Student: The site includes the methionine at the very start of the target, a bacterial protein, or one domain of one, that weakly resembles a toxin. The binder is a nanobody, numbered sequentially rather than by an antibody scheme.

Target: MEFNWSDDKNNLLLELRNVCFEDVVTSISNGKLLNIEKNPSKNFDNQYCLVVEISHYVYVVPFIKDKDLFFLKTIFPSRKQTKKYLGG

Starting nanobody: QVQLVESGGGMVQPGGSLRLSCAASGFTSRKTLMHWVRRAPGKGPEWVSTINRAGDFTSYADSVEGRFTISRDNAKNTLYLQMNSLKPEDTALYYCAKIGFPSNRGGPDYWGQGTQVTVSS

Co-folded model of the target and the binder:
């Protein structure tokens, strides 16, 4: 599996949400990829989202897959997914 | 404790097929992503395939795309890898795992013991 992203988007996420795509990759490498789920909105380009735990909270990361390249689109914190996977 | 047990390996000629199984105990496989990883002699771990909890997302390494099929039966807590058109390069110890990237972080709870696949004329 290989990951890529927009550098501009990554910088914006870090500035506005204090989270970046490197945090996602680090969490996956540490066994914190909890699931891959279908995006509930069919109006977006991406079909699936990574569900990852970062620092005891769950984030949803929409992506587009091309072969074994995962292009990460953005990072959302999710209270719903945190309750579902971490019980909080 | 989660225990993962791989089976179905063996010796097969090039062009042959095998179906690997991975049984999970103490933890249902439908509650987590599952992966196949292989380790060839003298090489580090190589990711082979991933399946999500629902079984509706699958992904494969380029080297096995079109030849291998990952599947799962959540009622039986079992993960499968159907391997077709086997090549000598596929010779390896095959593991099912909860961690899909090659990593030295996984202990026995995250990896099975492996099943040997040998493809030789």
């Amino acid at each position: 599996m290989e990951f890529n992203w927009s550098d501009d988007k990554n910088n914006l996420l870090l500035e506005l949400r204090n989270v970046c795509f490197e945090d996602v990759v680090t969490s996956i490498s540490n066994g914190k990829l909890l699931n891959i789920e279908k995006n509930p909105s069919k109006n977006f380009d991406n079909q699936y989202c990574l569900v990852v735990e970062i620092s005891h909270y769950v984030y949803v990361v929409p992506f587009i897959k091309d072969k074994d390249l995962f292009f990460l689109k953005t990072i959302f914190p999710s209270r719903k997914q945190t309750k579902k996977y971490l019980g909080g | 404790q989660v225990q993962l047990v791989e089976s179905g390996g063996g010796m097969v000629q090039p062009g042959g097929s095998l179906r690997l199984s991975c049984a999970a105990s103490g933890f249902t496989s439908r509650k987590t992503l599952m992966h196949w990883v292989r380790r060839a002699p003298g090489k580090g771990p190589e990711w082979v395939s991933t399946i999500n909890r629902a079984g509706d997302f699958t992904s494969y390494a380029d080297s096995v795309e079109g030849r291998f099929t990952i599947s799962r039966d959540n009622a039986k807590n079992t993960l499968y890898l159907q391997m077709n058109s086997l090549k000598p390069e596929d010779t390896a110890l095959y593991y099912c795992a909860k961690i899909g990237f090659p990593s030295n972080r996984g202990g026995p709870d995250y990896w099975g013991q492996g099943t040997q696949v040998t493809v030789s004329s």

Tutor: Every structure and outcome here is computed, with nothing measured in a lab. Each trial mutates the current lead, the best nanobody so far, and only a mutation that improves on it is carried forward.

Student: T50A changes a CDR2 threonine that rests against target M1. Is the T50A variant a stronger binder?

Tutor: No, it's predicted to be weaker. The model cannot place it reliably, so its contacts are unknown, but alanine may lose a useful fit beside the methionine.

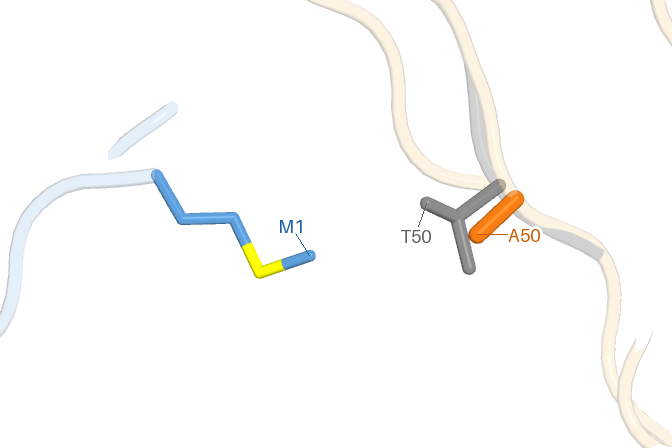
T50A beside target M1, with the old side chain gray, the new one orange and target residues blue. Only one of the repeated predictions is pictured each time, with dashes for its possible hydrogen bonds; the discussion ignores those that don't recur across predictions.

Student: S59, also in CDR2, touches target K65. Weaker or stronger: the binder with S59E?

Tutor: Weaker, in the prediction, with no dependable pose. Glutamate near lysine sounds attractive, but perhaps the longer side chain doesn't fit.

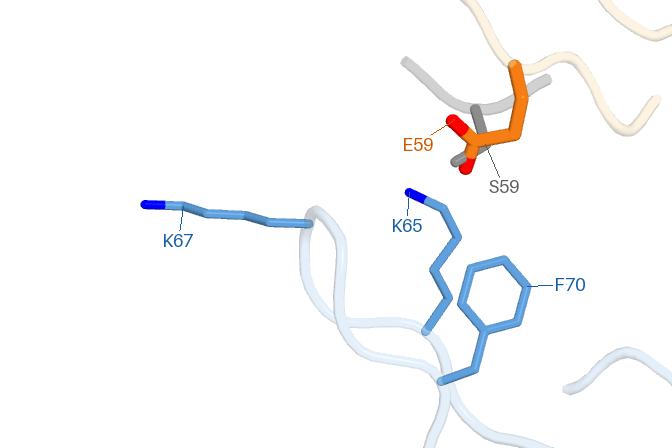
S59E with target K65, K67 and F70.

Student: The binder's L33, in CDR1, lies against target L33, N35 and I36. Is L33N harmful or helpful?

Tutor: Very harmful, apparently, and the model finds no convincing placement. A polar amide probably suits this largely hydrophobic patch poorly.

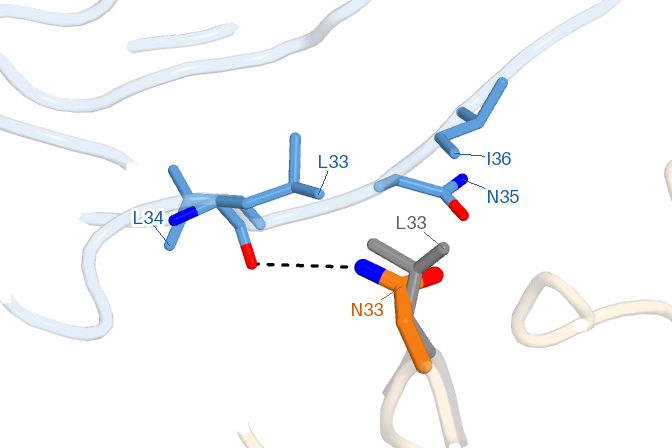
Binder L33N with target L33, L34, N35 and I36.

Student: N52 in CDR2 touches target I36 and hydrogen-bonds to its backbone. Is the N52F variant a stronger binder?

Tutor: No, it's predicted to be far weaker. Its pose is uncertain, but phenylalanine's side chain cannot make that bond, a likely reason.

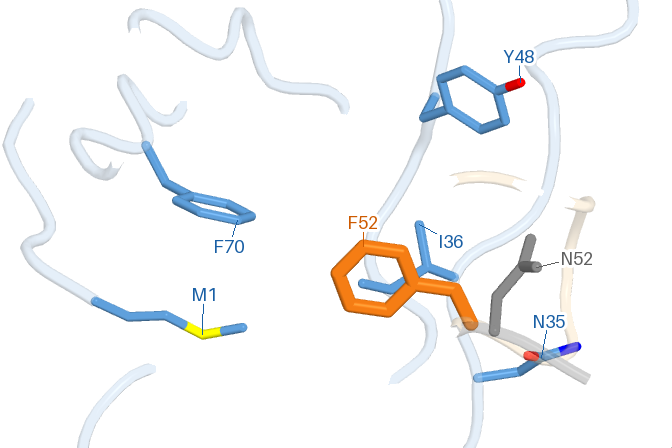
N52F laid onto the earlier pose, with target M1, N35, I36, Y48 and F70.

Student: Weaker or stronger: the binder with N52V, a more compact replacement at that I36 contact?

Tutor: Far weaker, as modelled, again without a reliable pose. Valine is near asparagine in size, which points to lost hydrogen bonding more than bulk.

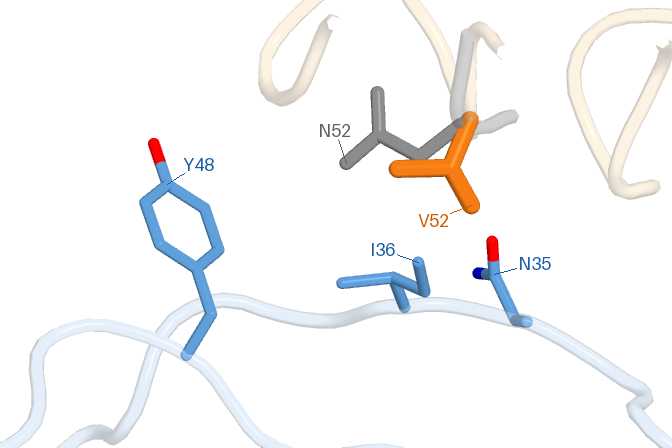
N52V laid onto the earlier pose, with target N35, I36 and Y48.

Student: D56 in CDR2 hydrogen-bonds through its backbone to target Y48. Is D56K harmful or helpful?

Tutor: Very harmful, the prediction suggests, leaving no trustworthy complex. Lysine has the same backbone atoms, so that contact alone doesn't explain it. Reversing the charge may disturb the loop.

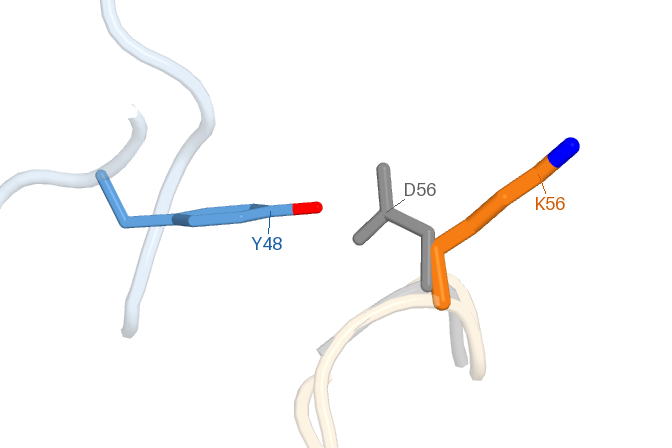
D56K laid onto the earlier pose, with target Y48.

Student: Next door, F57 nestles among target I36, Y48, F63, K65 and F70. Is the F57H variant a stronger binder?

Tutor: No, much weaker binding is expected, and its placement is unresolved. The smaller, more polar ring probably matches this aromatic patch badly.

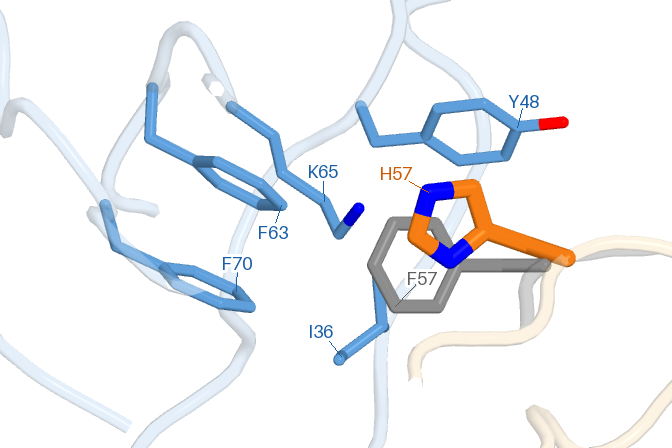
F57H laid onto the earlier pose, with target I36, Y48, F63, K65 and F70.

Student: Back to the CDR1 leucine against target L33, N35 and I36. Weaker or stronger: the binder with L33V?

Tutor: Stronger, by prediction, so it becomes the current lead. Valine keeps target L33 and N35 but gives up I36. Elsewhere, binder D62 gains a backbone hydrogen bond to target D68, and binder F57 loses target K65. A shorter hydrophobic side chain may let the nanobody settle better.

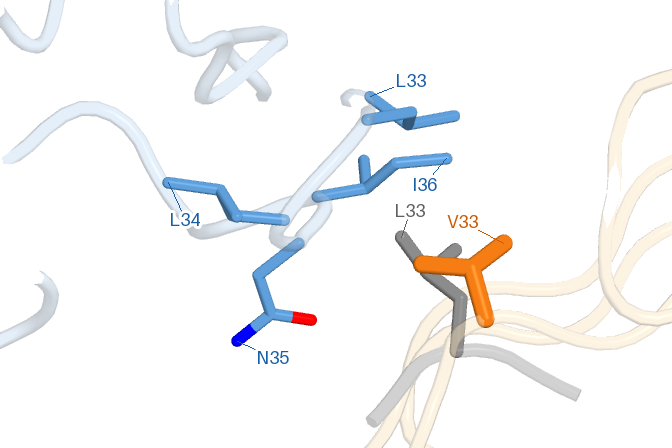
Binder L33V with target L33, L34, N35 and I36.

Student: In this lead, binder N52 still bonds to the backbone of target I36. Is N52Y harmful or helpful?

Tutor: Very harmful, according to the model, which settles on no pose. Tyrosine can hydrogen-bond, but its hydroxyl probably lies too far out to stand in for the amide.

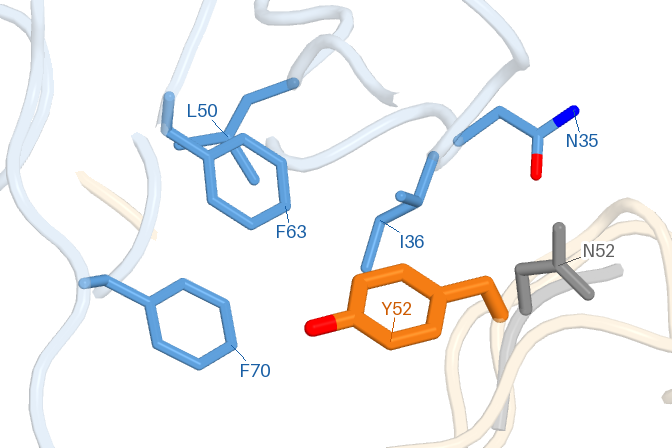
N52Y laid onto the earlier pose, with target N35, I36, L50, F63 and F70.

Student: F101 in CDR3 contacts target M1, F3 and I28. Is the F101L variant a stronger binder?

Tutor: No, it's predicted to bind about as well, so F101 stays. Leucine keeps only M1, while binder Y60 gains a backbone hydrogen bond to target K65. The changes may offset each other.

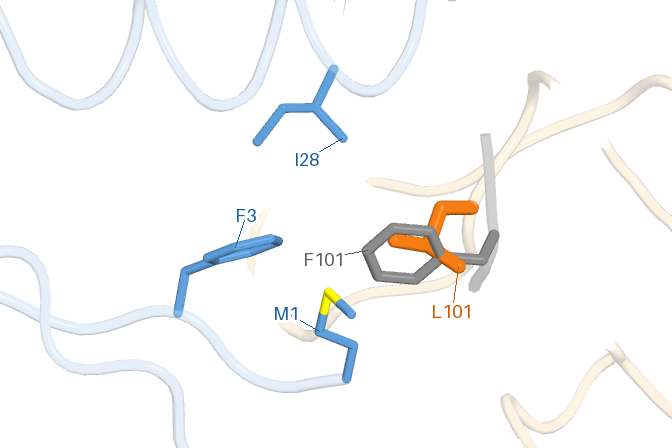
F101L with target M1, F3 and I28.

Student: Binder F57 now lies against target I36, Y48, F63 and F70. Weaker or stronger: the binder with F57E?

Tutor: Far weaker, as computed, with no credible pose. Burying a charge there would be costly, and together with histidine this suggests the patch prefers a nonpolar partner.

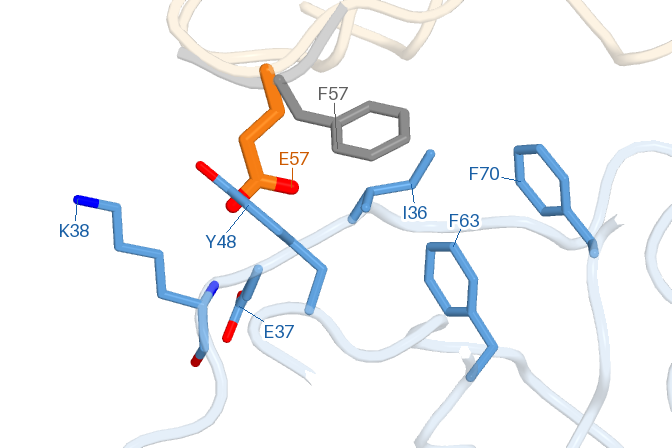
F57E laid onto the earlier pose, with target I36, E37, K38, Y48, F63 and F70.

Student: G100 in CDR3 only grazes target I28. Is G100L harmful or helpful?

Tutor: Very helpful, the prediction says, and it joins L33V in the current lead. Leucine meets target M1, while binder F101 trades M1 for target S29 and the backbone of binder Y60 bonds to target K65. The added side chain probably fills hydrophobic space that glycine leaves empty.

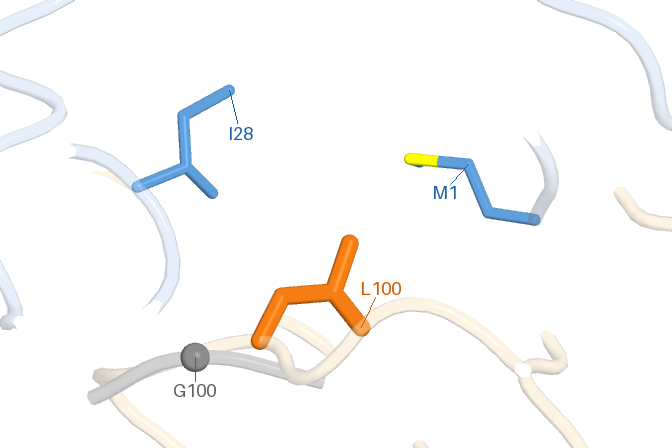
G100L with target M1 and I28.

Student: P102, further along CDR3, sits against target F3. Is the P102S variant a stronger binder?

Tutor: No, it's predicted to be far weaker. Serine leaves F3 and merely brushes target S29. Binder T50 gains contact with target M1, but binder I99 loses target S29 and the Y60 bond to target K65 disappears. Proline probably supplies both a nonpolar surface and loop stiffness.

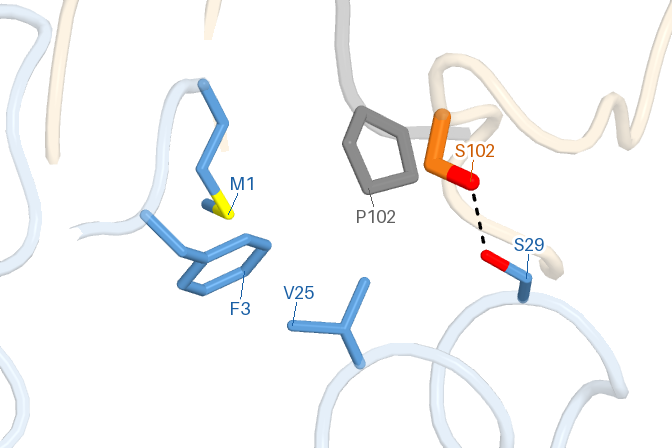
P102S with target M1, F3, V25 and S29.

Student: Weaker or stronger: the binder with N52D, which keeps the shape of the asparagine bonded to target I36?

Tutor: Far weaker, in the model, and not reliably placed. Aspartate lacks the amide's hydrogen-bond donor. A need for a precisely positioned donor would fit the phenylalanine, valine and tyrosine trials too.

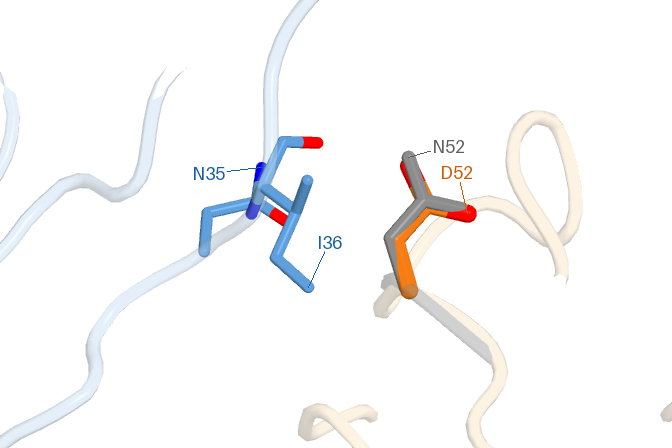
N52D laid onto the earlier pose, with target N35 and I36.

Student: I99 in CDR3 touches target S29 and G31. Is I99L harmful or helpful?

Tutor: Very harmful to predicted binding, apparently. Leucine keeps G31 but loses S29. Since the two side chains are isomers, the position of the branch probably matters.

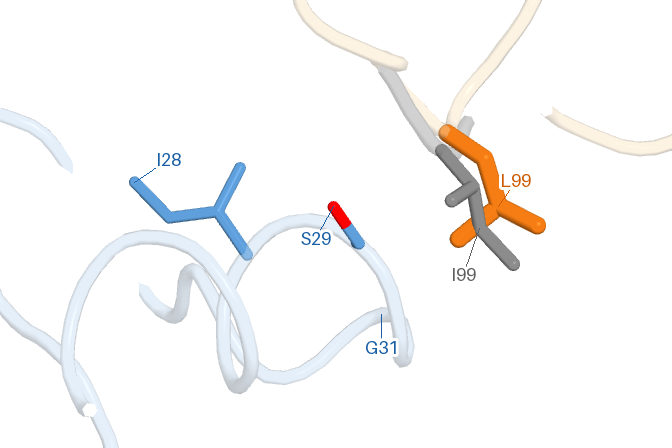
I99L with target I28, S29 and G31.

Student: Binder T50 makes only glancing contact with target M1 and I36 in the current lead. Is the T50V variant a stronger binder?

Tutor: No, it's expected to be far weaker. Valine just skims I36, and binder Y60 loses its bond to target K65. Alanine and valine both lack threonine's hydroxyl, which may therefore matter, though the contacts don't show how.

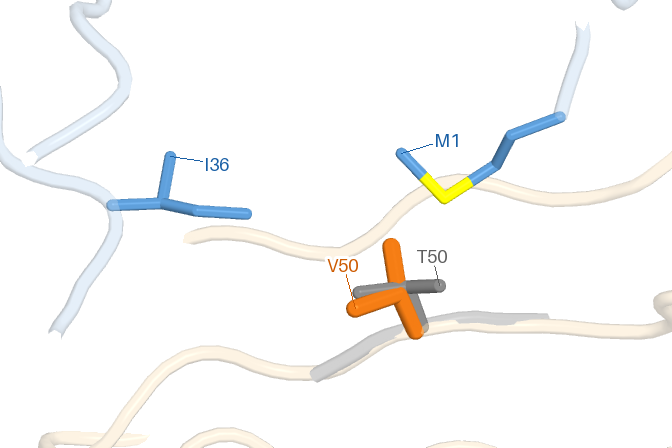
T50V with target M1 and I36.

Student: The binder's own S29, in CDR1, has no consistent contact with the target. Weaker or stronger: the binder with S29F?

Tutor: Stronger, as predicted, and the mutation enters the current lead. Phenylalanine makes no lasting contact either, so the interface doesn't explain the gain. An effect on loop shape is one guess.

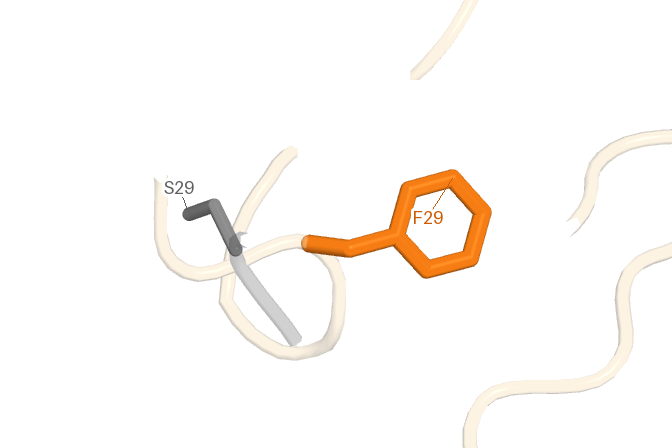
Binder S29F, with no target residue close enough to draw.

Student: Binder V33 rests on target L33 and N35. Is V33Q harmful or helpful?

Tutor: Very harmful, by the model's account. Glutamine touches target L33, N35 and I36 and hydrogen-bonds to the backbones of L33 and L34, yet binder R53 loses its backbone bond to target N35. As with asparagine here, burying an amide may cost more than it returns.

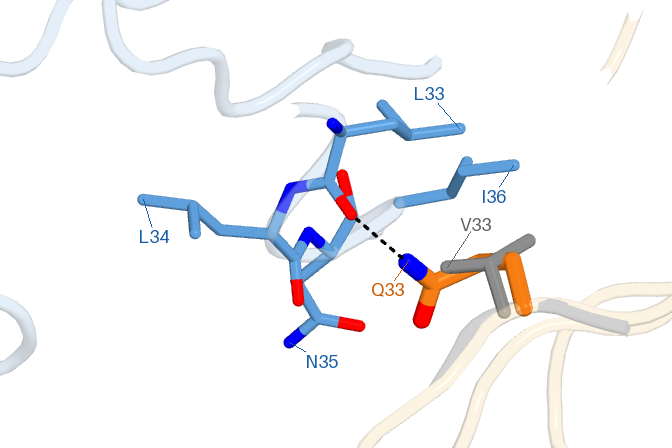
V33Q with target L33, L34, N35 and I36.

Student: Which design ranks best overall?

Tutor: The nanobody carrying S29F, L33V and G100L, which is predicted to bind far better than the start and has a confidently modelled interface.

Its sequence: QVQLVESGGGMVQPGGSLRLSCAASGFTFRKTVMHWVRRAPGKGPEWVSTINRAGDFTSYADSVEGRFTISRDNAKNTLYLQMNSLKPEDTALYYCAKILFPSNRGGPDYWGQGTQVTVSS

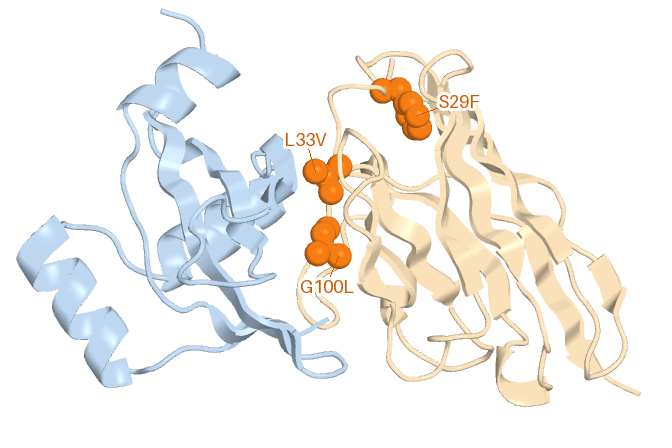
The whole final complex, target pale blue and binder pale orange, with side chains that differ from the start as orange spheres.

Student: So what does this target want from a binder?

Tutor: In CDR2, the predictions favor N52's amide at the backbone of target I36, and F57's nonpolar ring against target I36, Y48 and F63. They also prefer binder T50, D56 and S59 to the replacements tried. In CDR1, they favor a small hydrophobic valine at 33, facing target L33 and N35, and phenylalanine at 29 for reasons unexplained.

In CDR3, they favor a closely fitted hydrophobic surface: I99 on target S29 and G31, L100 on target M1 and I28, and P102 on target F3 and V25, while position 101 accepts phenylalanine or leucine. They argue against polar side chains at binder positions 33, 57 and 102, and against assuming that look-alike swaps such as N52D, I99L and T50V are safe.